# Mutating a minibinder against a carboxymuconolactone decarboxylase family protein

A phenylalanine near the target's N-terminus marks this site, where aromatic side chains lie among lysines. The target is a carboxymuconolactone decarboxylase family protein from Candidatus Methanofastidiosa, and the binder is an 88-residue helical miniprotein. Every structure here is predicted, and every binding outcome is computed from those models rather than measured.

Target: MTLNVEKTLKKIEDFYGEVPFILKEISKDEKDFITSVQKLFHLMGSNKVFSPKETELFAIAGAVGHNGNHCLAFHIKQALKFGASEEEIFQVILIASLMGESSALAMGLRKLKEIENER

Starting binder: SSERDAKVLDDIKHFVKNVYGEDDDELARKIFNVFSETLNEFLKKSDDVDELAAAKETVKRLLEKGIIPKKNKEEFKLLILSLLIGMQ

Backbone model:
């Protein structure tokens, strides 16, 4: 079995309904594309630790925390497809949002303390 | 190869545990057997196996034989597709 870039992109689109932007851009280099596709499917589909549902919930948390609007919609759709409830997704979004808020607050307070100590 | 088969079976065992919450080696073996048979049929037809088509056919057979419930169709389709892509 041999991966063909164009055929593999079509299979990804047929399975997911779209092609992840990074895979499309990496497809310009066949070796990097094959490696990235195998890694993506291993992590999201055949990893030994988490189910597809759990993996997509983690991806949602990452997308919320990284402000990745395009990735967020995709992963919400996949999480629902793999049996996540709307309540589970909502809870993940809340938790990821809290982490972003905490990070922003910590950054601001550290800088204020730094400047106060210089006085 | 037998080394590849062992790795695939191990992946299926972990997937079954992750989806259903407990080990079920008998179920994992049944899934592996259907996957292996289906892949061999595709390889007889072409050296260039359509991974998505093979994954769809494998899952169709798993459902027909009652090996997996319908609610898990998409999860197992992703598993089989992922295994085939990883075999490159």

Each candidate mutates the reference, meaning the best design so far, and is compared with it. Mutations always refer to the binder.

## Candidate 1: S82M

S82M is predicted to weaken binding sharply. Binder S82 lies against target F41 and G45 and hydrogen bonds to the F41 backbone. Methionine lacks that hydroxyl and probably needs more room than is available. The complex can no longer be modelled reliably, so the starting design remains the reference.

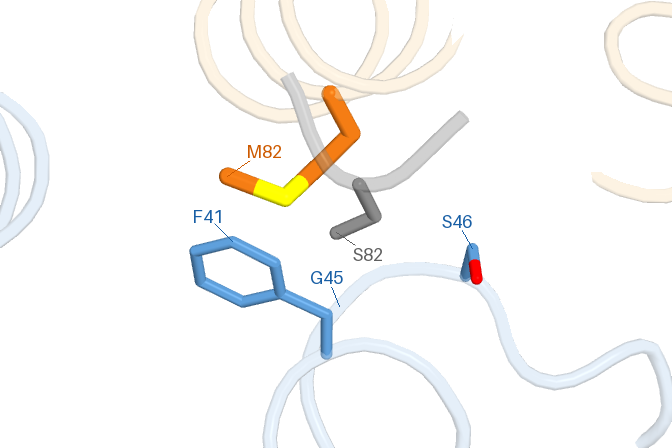
S82M near target F41, G45 and S46, with the old side chain gray, the new one orange and target residues blue. Only one of the repeated predictions is pictured each time, with dashes for its possible hydrogen bonds; some don't hold up in repeat predictions, and the text doesn't count them.

## Candidate 2: N18Y+E74L+E75R+G86R

Predicted binding falls steeply with N18Y+E74L+E75R+G86R. In the reference, binder N18 hydrogen bonds to the target K48 backbone, and E74 forms a salt bridge with target K81. Neither replacement offers the same chemistry, and the arginines add positive charge near a lysine-rich surface. Without a dependable model, no single mutation can be blamed.

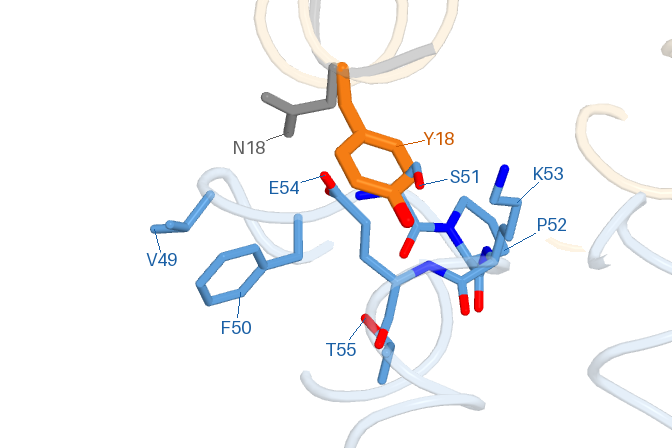
N18Y overlaid on the reference pose, beside target V49, F50 and S51.

## Candidate 3: D11T+D50Y+K77Y+Q88H

D11T+D50Y+K77Y+Q88H is also expected to bind much more weakly. Binder D11 and D50 only graze target lysines, K77 rests against target F15, and Q88 hydrogen bonds to the backbone of target T2 and L3. Losing the aspartates may reduce electrostatic attraction, but the candidate's placement is too uncertain to tell.

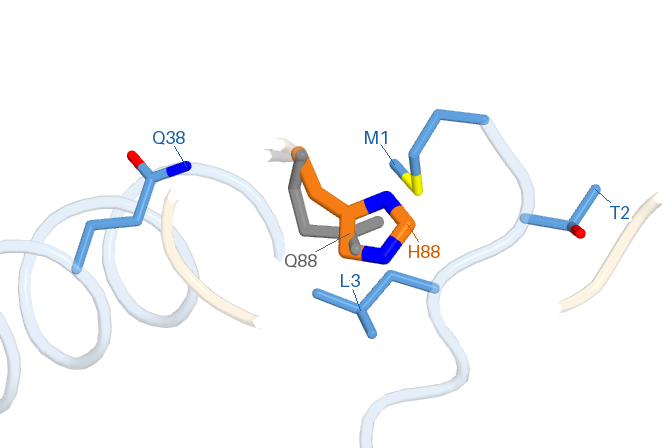
Q88H beside target M1, T2, L3 and Q38.

## Candidate 4: I85Q

I85Q alone causes a large loss in predicted binding. Binder I85 nestles against target V37, Q38 and F41. A polar amide probably suits this largely hydrophobic patch poorly, and no convincing arrangement of the complex emerges.

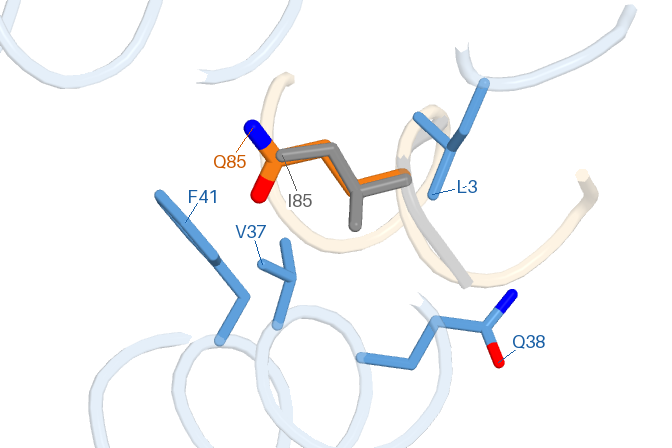
I85Q overlaid on the reference pose, with target L3, V37, Q38 and F41.

## Candidate 5: Q88N

Q88N leaves predicted binding essentially unchanged. The shorter amide gives up the hydrogen bonds to the backbone of target T2 and L3 and instead touches M1 and L3. Those bonds at the binder's tip appear dispensable. The reference is still the starting design.

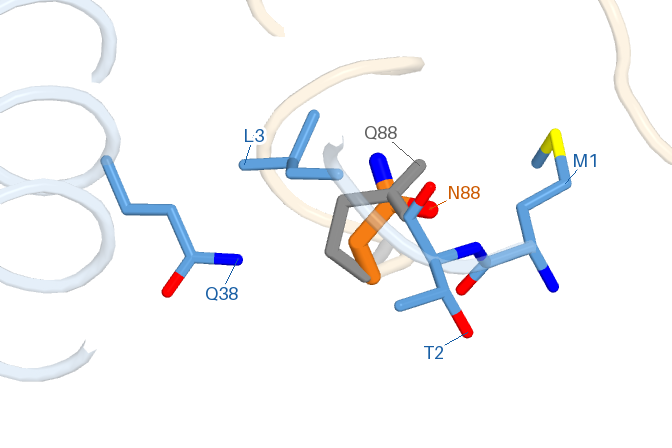
Q88N near target M1, T2 and L3.

## Candidate 6: E75Q+L81W

E75Q+L81W is predicted to strengthen binding. Binder Q75 keeps its contacts with target P52 and F82 and adds hydrogen bonds to the K53 and F82 backbone, plausibly because an amide can donate where a carboxylate cannot. W81 retains target F15 and F41, and its larger ring also reaches K11 and I12.

Salt bridges appear from binder D50 to target K11 and from binder K56 to target D14, while the backbone hydrogen bond from binder I85 to target Q38 disappears. The two mutations share the credit and enter the new reference together.

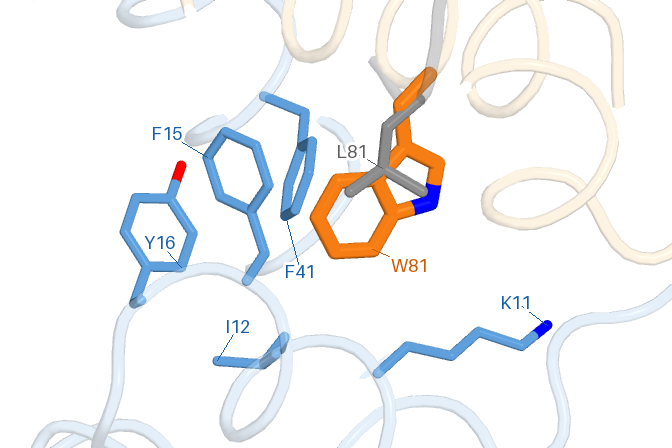
L81W among target K11, I12, F15, Y16 and F41.

## Candidate 7: F15L+K77A

With F15L+K77A, modelled binding becomes far weaker. Binder F15 touches target P52, while binder K77 lies against the target's own F15. Both replacements are smaller and may leave these surfaces less covered, though the complex is too poorly defined to show it.

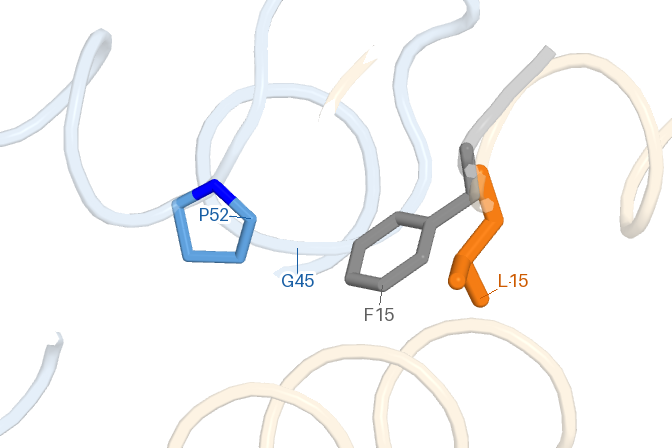
Binder F15L overlaid on the reference pose, near target G45 and P52.

## Candidate 8: D11A+N18S+E74N+L84E

D11A+N18S+E74N+L84E is predicted to weaken binding greatly. It removes the charges that pair binder D11 with target K48 and E74 with target K81. It also shortens N18, which hydrogen bonds to the backbone of target K48 and V49. Binder L84 has no lasting target contact. No trustworthy model separates these effects.

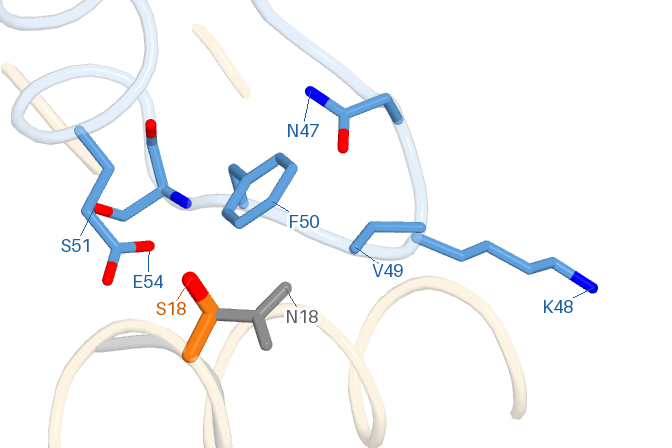
N18S overlaid on the reference pose, along target N47 through S51.

## Candidate 9: V49Y+W81I

A large drop in predicted binding follows V49Y+W81I, and the binder's position becomes uncertain. Isoleucine probably cannot span target K11, I12, F15 and F41 as W81 does. However, binder V49, which touches target M1, becomes bulkier at the same time and may contribute.

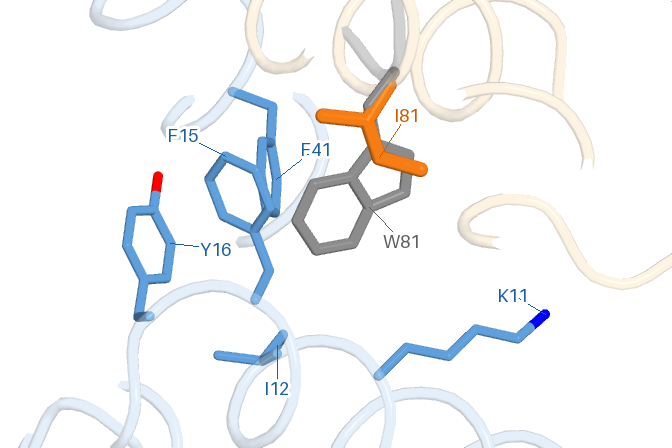
W81I with target K11, I12, F15, Y16 and F41.

## Candidate 10: N18R+E74D+Q75A+L79Q

N18R+E74D+Q75A+L79Q is computed to bind far less well. Binder R18 still hydrogen bonds to the target's loop backbone, D74 keeps the bridge to target K81, and Q79 trades target S46 for P52. A75 loses the glutamine's hydrogen bonds, and binder D10 and H14 let go of target K48. These losses offer a plausible explanation, without singling out one mutation.

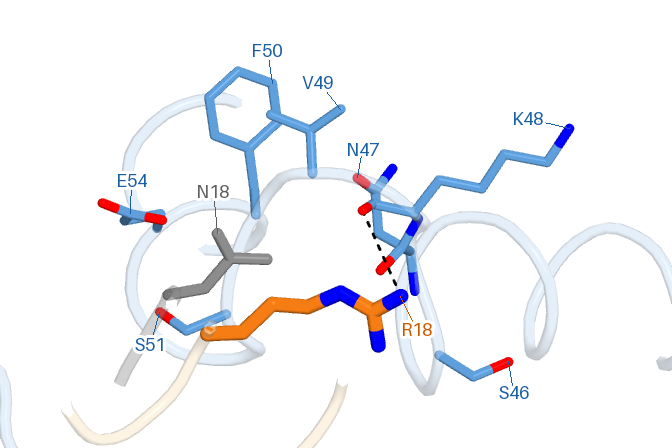
N18R beside target S46 through S51.

## Candidate 11: Y20L+K70E+L79F+Q88N

Predicted binding strengthens with Y20L+K70E+L79F+Q88N, which becomes the reference. Binder positions 20 and 70 make no persistent target contact before or after. F79 meets target S46 as leucine did, and N88 merely brushes target M1.

Elsewhere, binder V19, L52 and Q75 gain contacts with target S51, F15 and K53, respectively. The binder may sit slightly better, but the mutated residues' own contacts do not explain the gain.

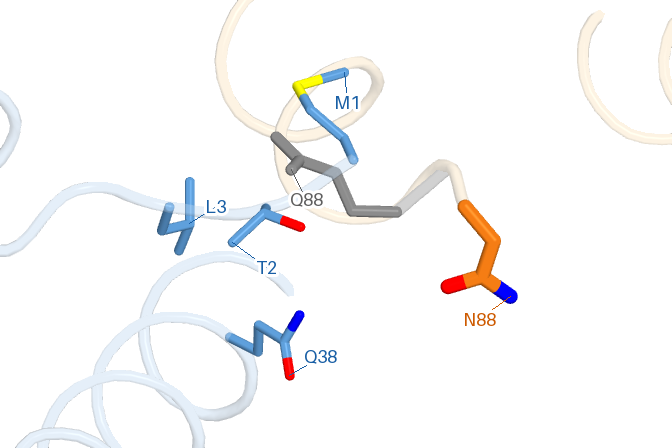
Q88N alongside target M1, T2, L3 and Q38.

## Candidate 12: F15L+E51R

F15L+E51R is expected to weaken binding severely. Binder E51 forms a salt bridge with target K11, which arginine would probably repel. F15L again removes the binder's aromatic ring beside target P52. Either could matter, and the prediction settles on no clear binding mode.

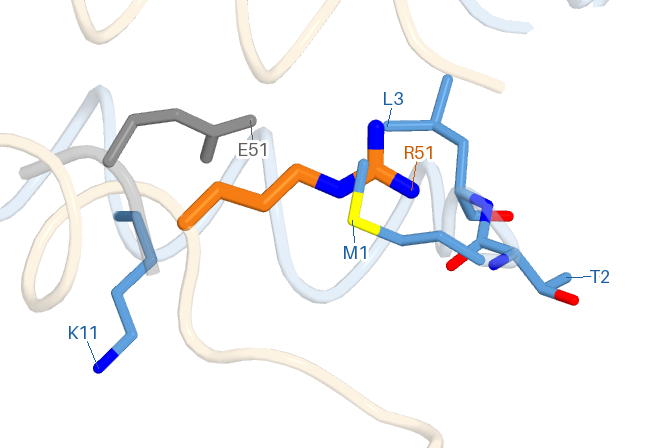
E51R near target M1, T2, L3 and K11.

## Candidate 13: D48R

On its own, D48R makes predicted binding much weaker. Binder D48 pairs with target K7, whereas arginine finds no stable partner. Contacts from binder L52 to target D14, Q75 to K53 and I85 to L3 also vanish. The charge reversal seems to unsettle more than its own salt bridge.

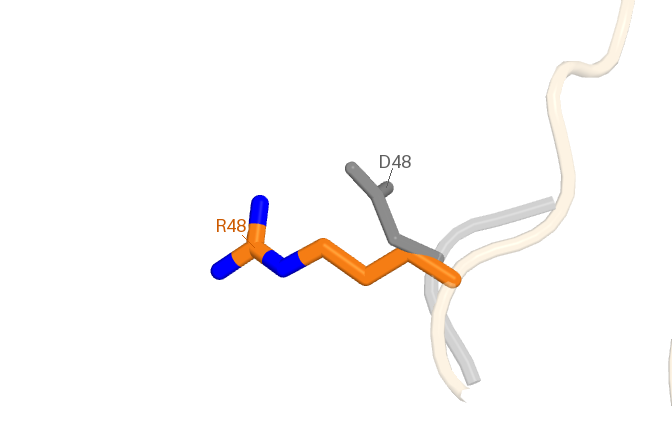
D48R with the old binder overlaid on the new pose, and no target residue close enough to draw.

## Candidate 14: V19E+E51M+Q75M+L83M

Modelled binding declines heavily with V19E+E51M+Q75M+L83M. Binder M75 still touches target P52 and F82 but loses the backbone hydrogen bonds. M51 gives up the bridge to target K11, E19 loosens from target S51, and position 83 stays marginal. Nonpolar contact apparently fails to replace the polar links, although no mutation is isolated.

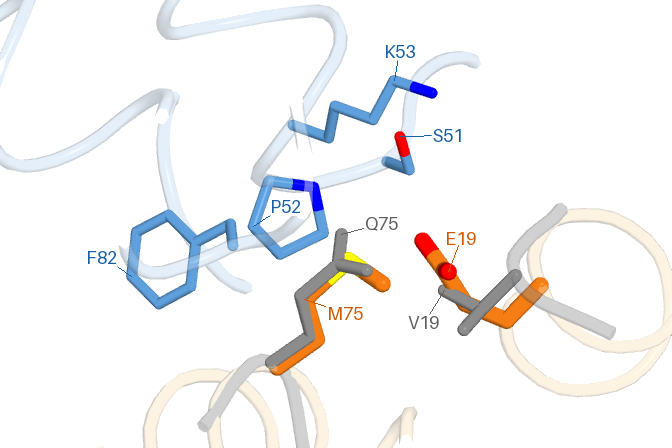
Q75M and V19E with target S51, P52, K53 and F82.

## Candidate 15: S82D

S82D is predicted to weaken binding by a wide margin. Binder D82 gains a hydrogen bond to target S46 but loses the G45 contact and the bond to the F41 backbone. Binder N18, V19 and I85 also lose interactions. Both aspartate and methionine are larger than serine, suggesting limited space here, and burying a charge may add to the cost.

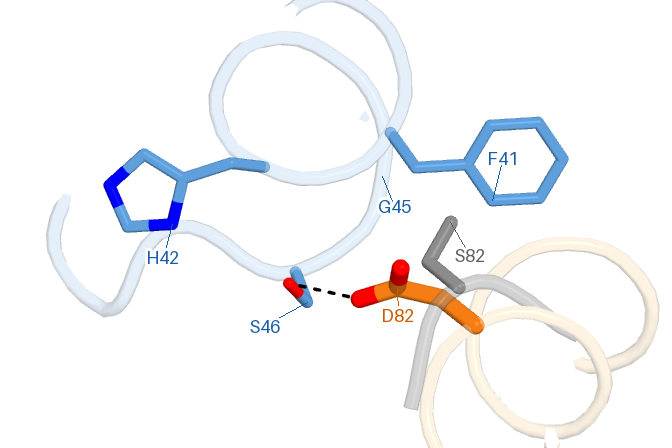
S82D beside target F41, H42, G45 and S46.

## Candidate 16: F79Q

F79Q is predicted to strengthen binding and is carried forward. Binder position 79 moves from target S46 to P52, while binder F15 does the reverse. Binder N18 exchanges a backbone hydrogen bond to target V49 for one to N47, and V19 leaves target S51.

The slimmer, polar side chain may let its neighbours settle better against the loop. Q79 also appears in candidate 10, so the loss there may stem from the accompanying mutations or the different background.

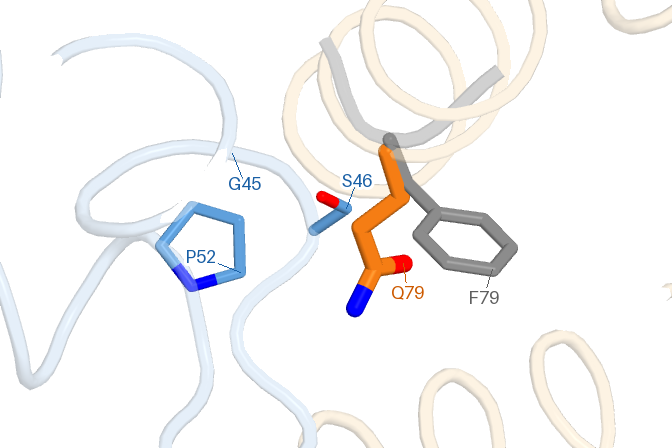
F79Q near target G45, S46 and P52.

## The final design

Candidate 16 is the best overall, with a confidently modelled interface and much stronger predicted binding than the start. It carries Y20L+K70E+E75Q+L79Q+L81W+Q88N.

Final binder: SSERDAKVLDDIKHFVKNVLGEDDDELARKIFNVFSETLNEFLKKSDDVDELAAAKETVKRLLEKGIIPEKNKEQFKLQIWSLLIGMN

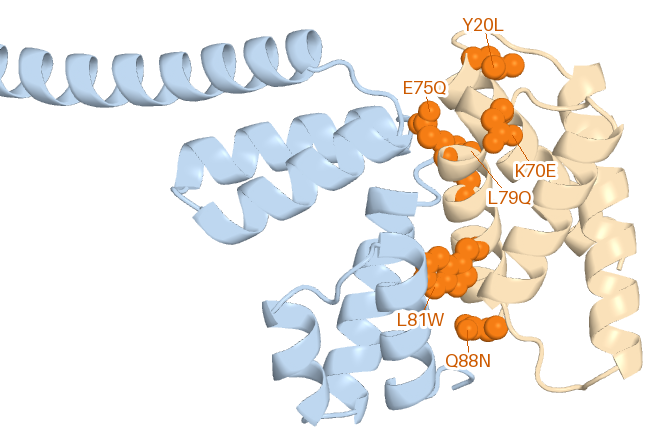
The final complex, with the target pale blue, the binder pale orange and side chains that differ from the start as orange spheres.

## What this target wants

The predictions favor a hydrophobic centre on the binder's fourth helix, with L78, a broad aromatic at 81 and nonpolar I85 covering target F15 and F41 between them. Binder position 82 does best as a small, neutral serine against target G45.

Around that centre, the models favor amides: binder N18 and Q75 for hydrogen bonds to the target backbone, and Q79 beside target P52. Acidic binder residues complement the target's lysines, with D10 and D11 at K48, D48 at K7, D50 and E51 at K11, and E74 at K81.

The clearest things to avoid are a larger or charged side chain at binder position 82, a polar one at 85 and a positive charge at 48. Support for D48, Q79, S82 and I85 comes from single mutations, while the other preferences rest on combined mutations or modelled contacts.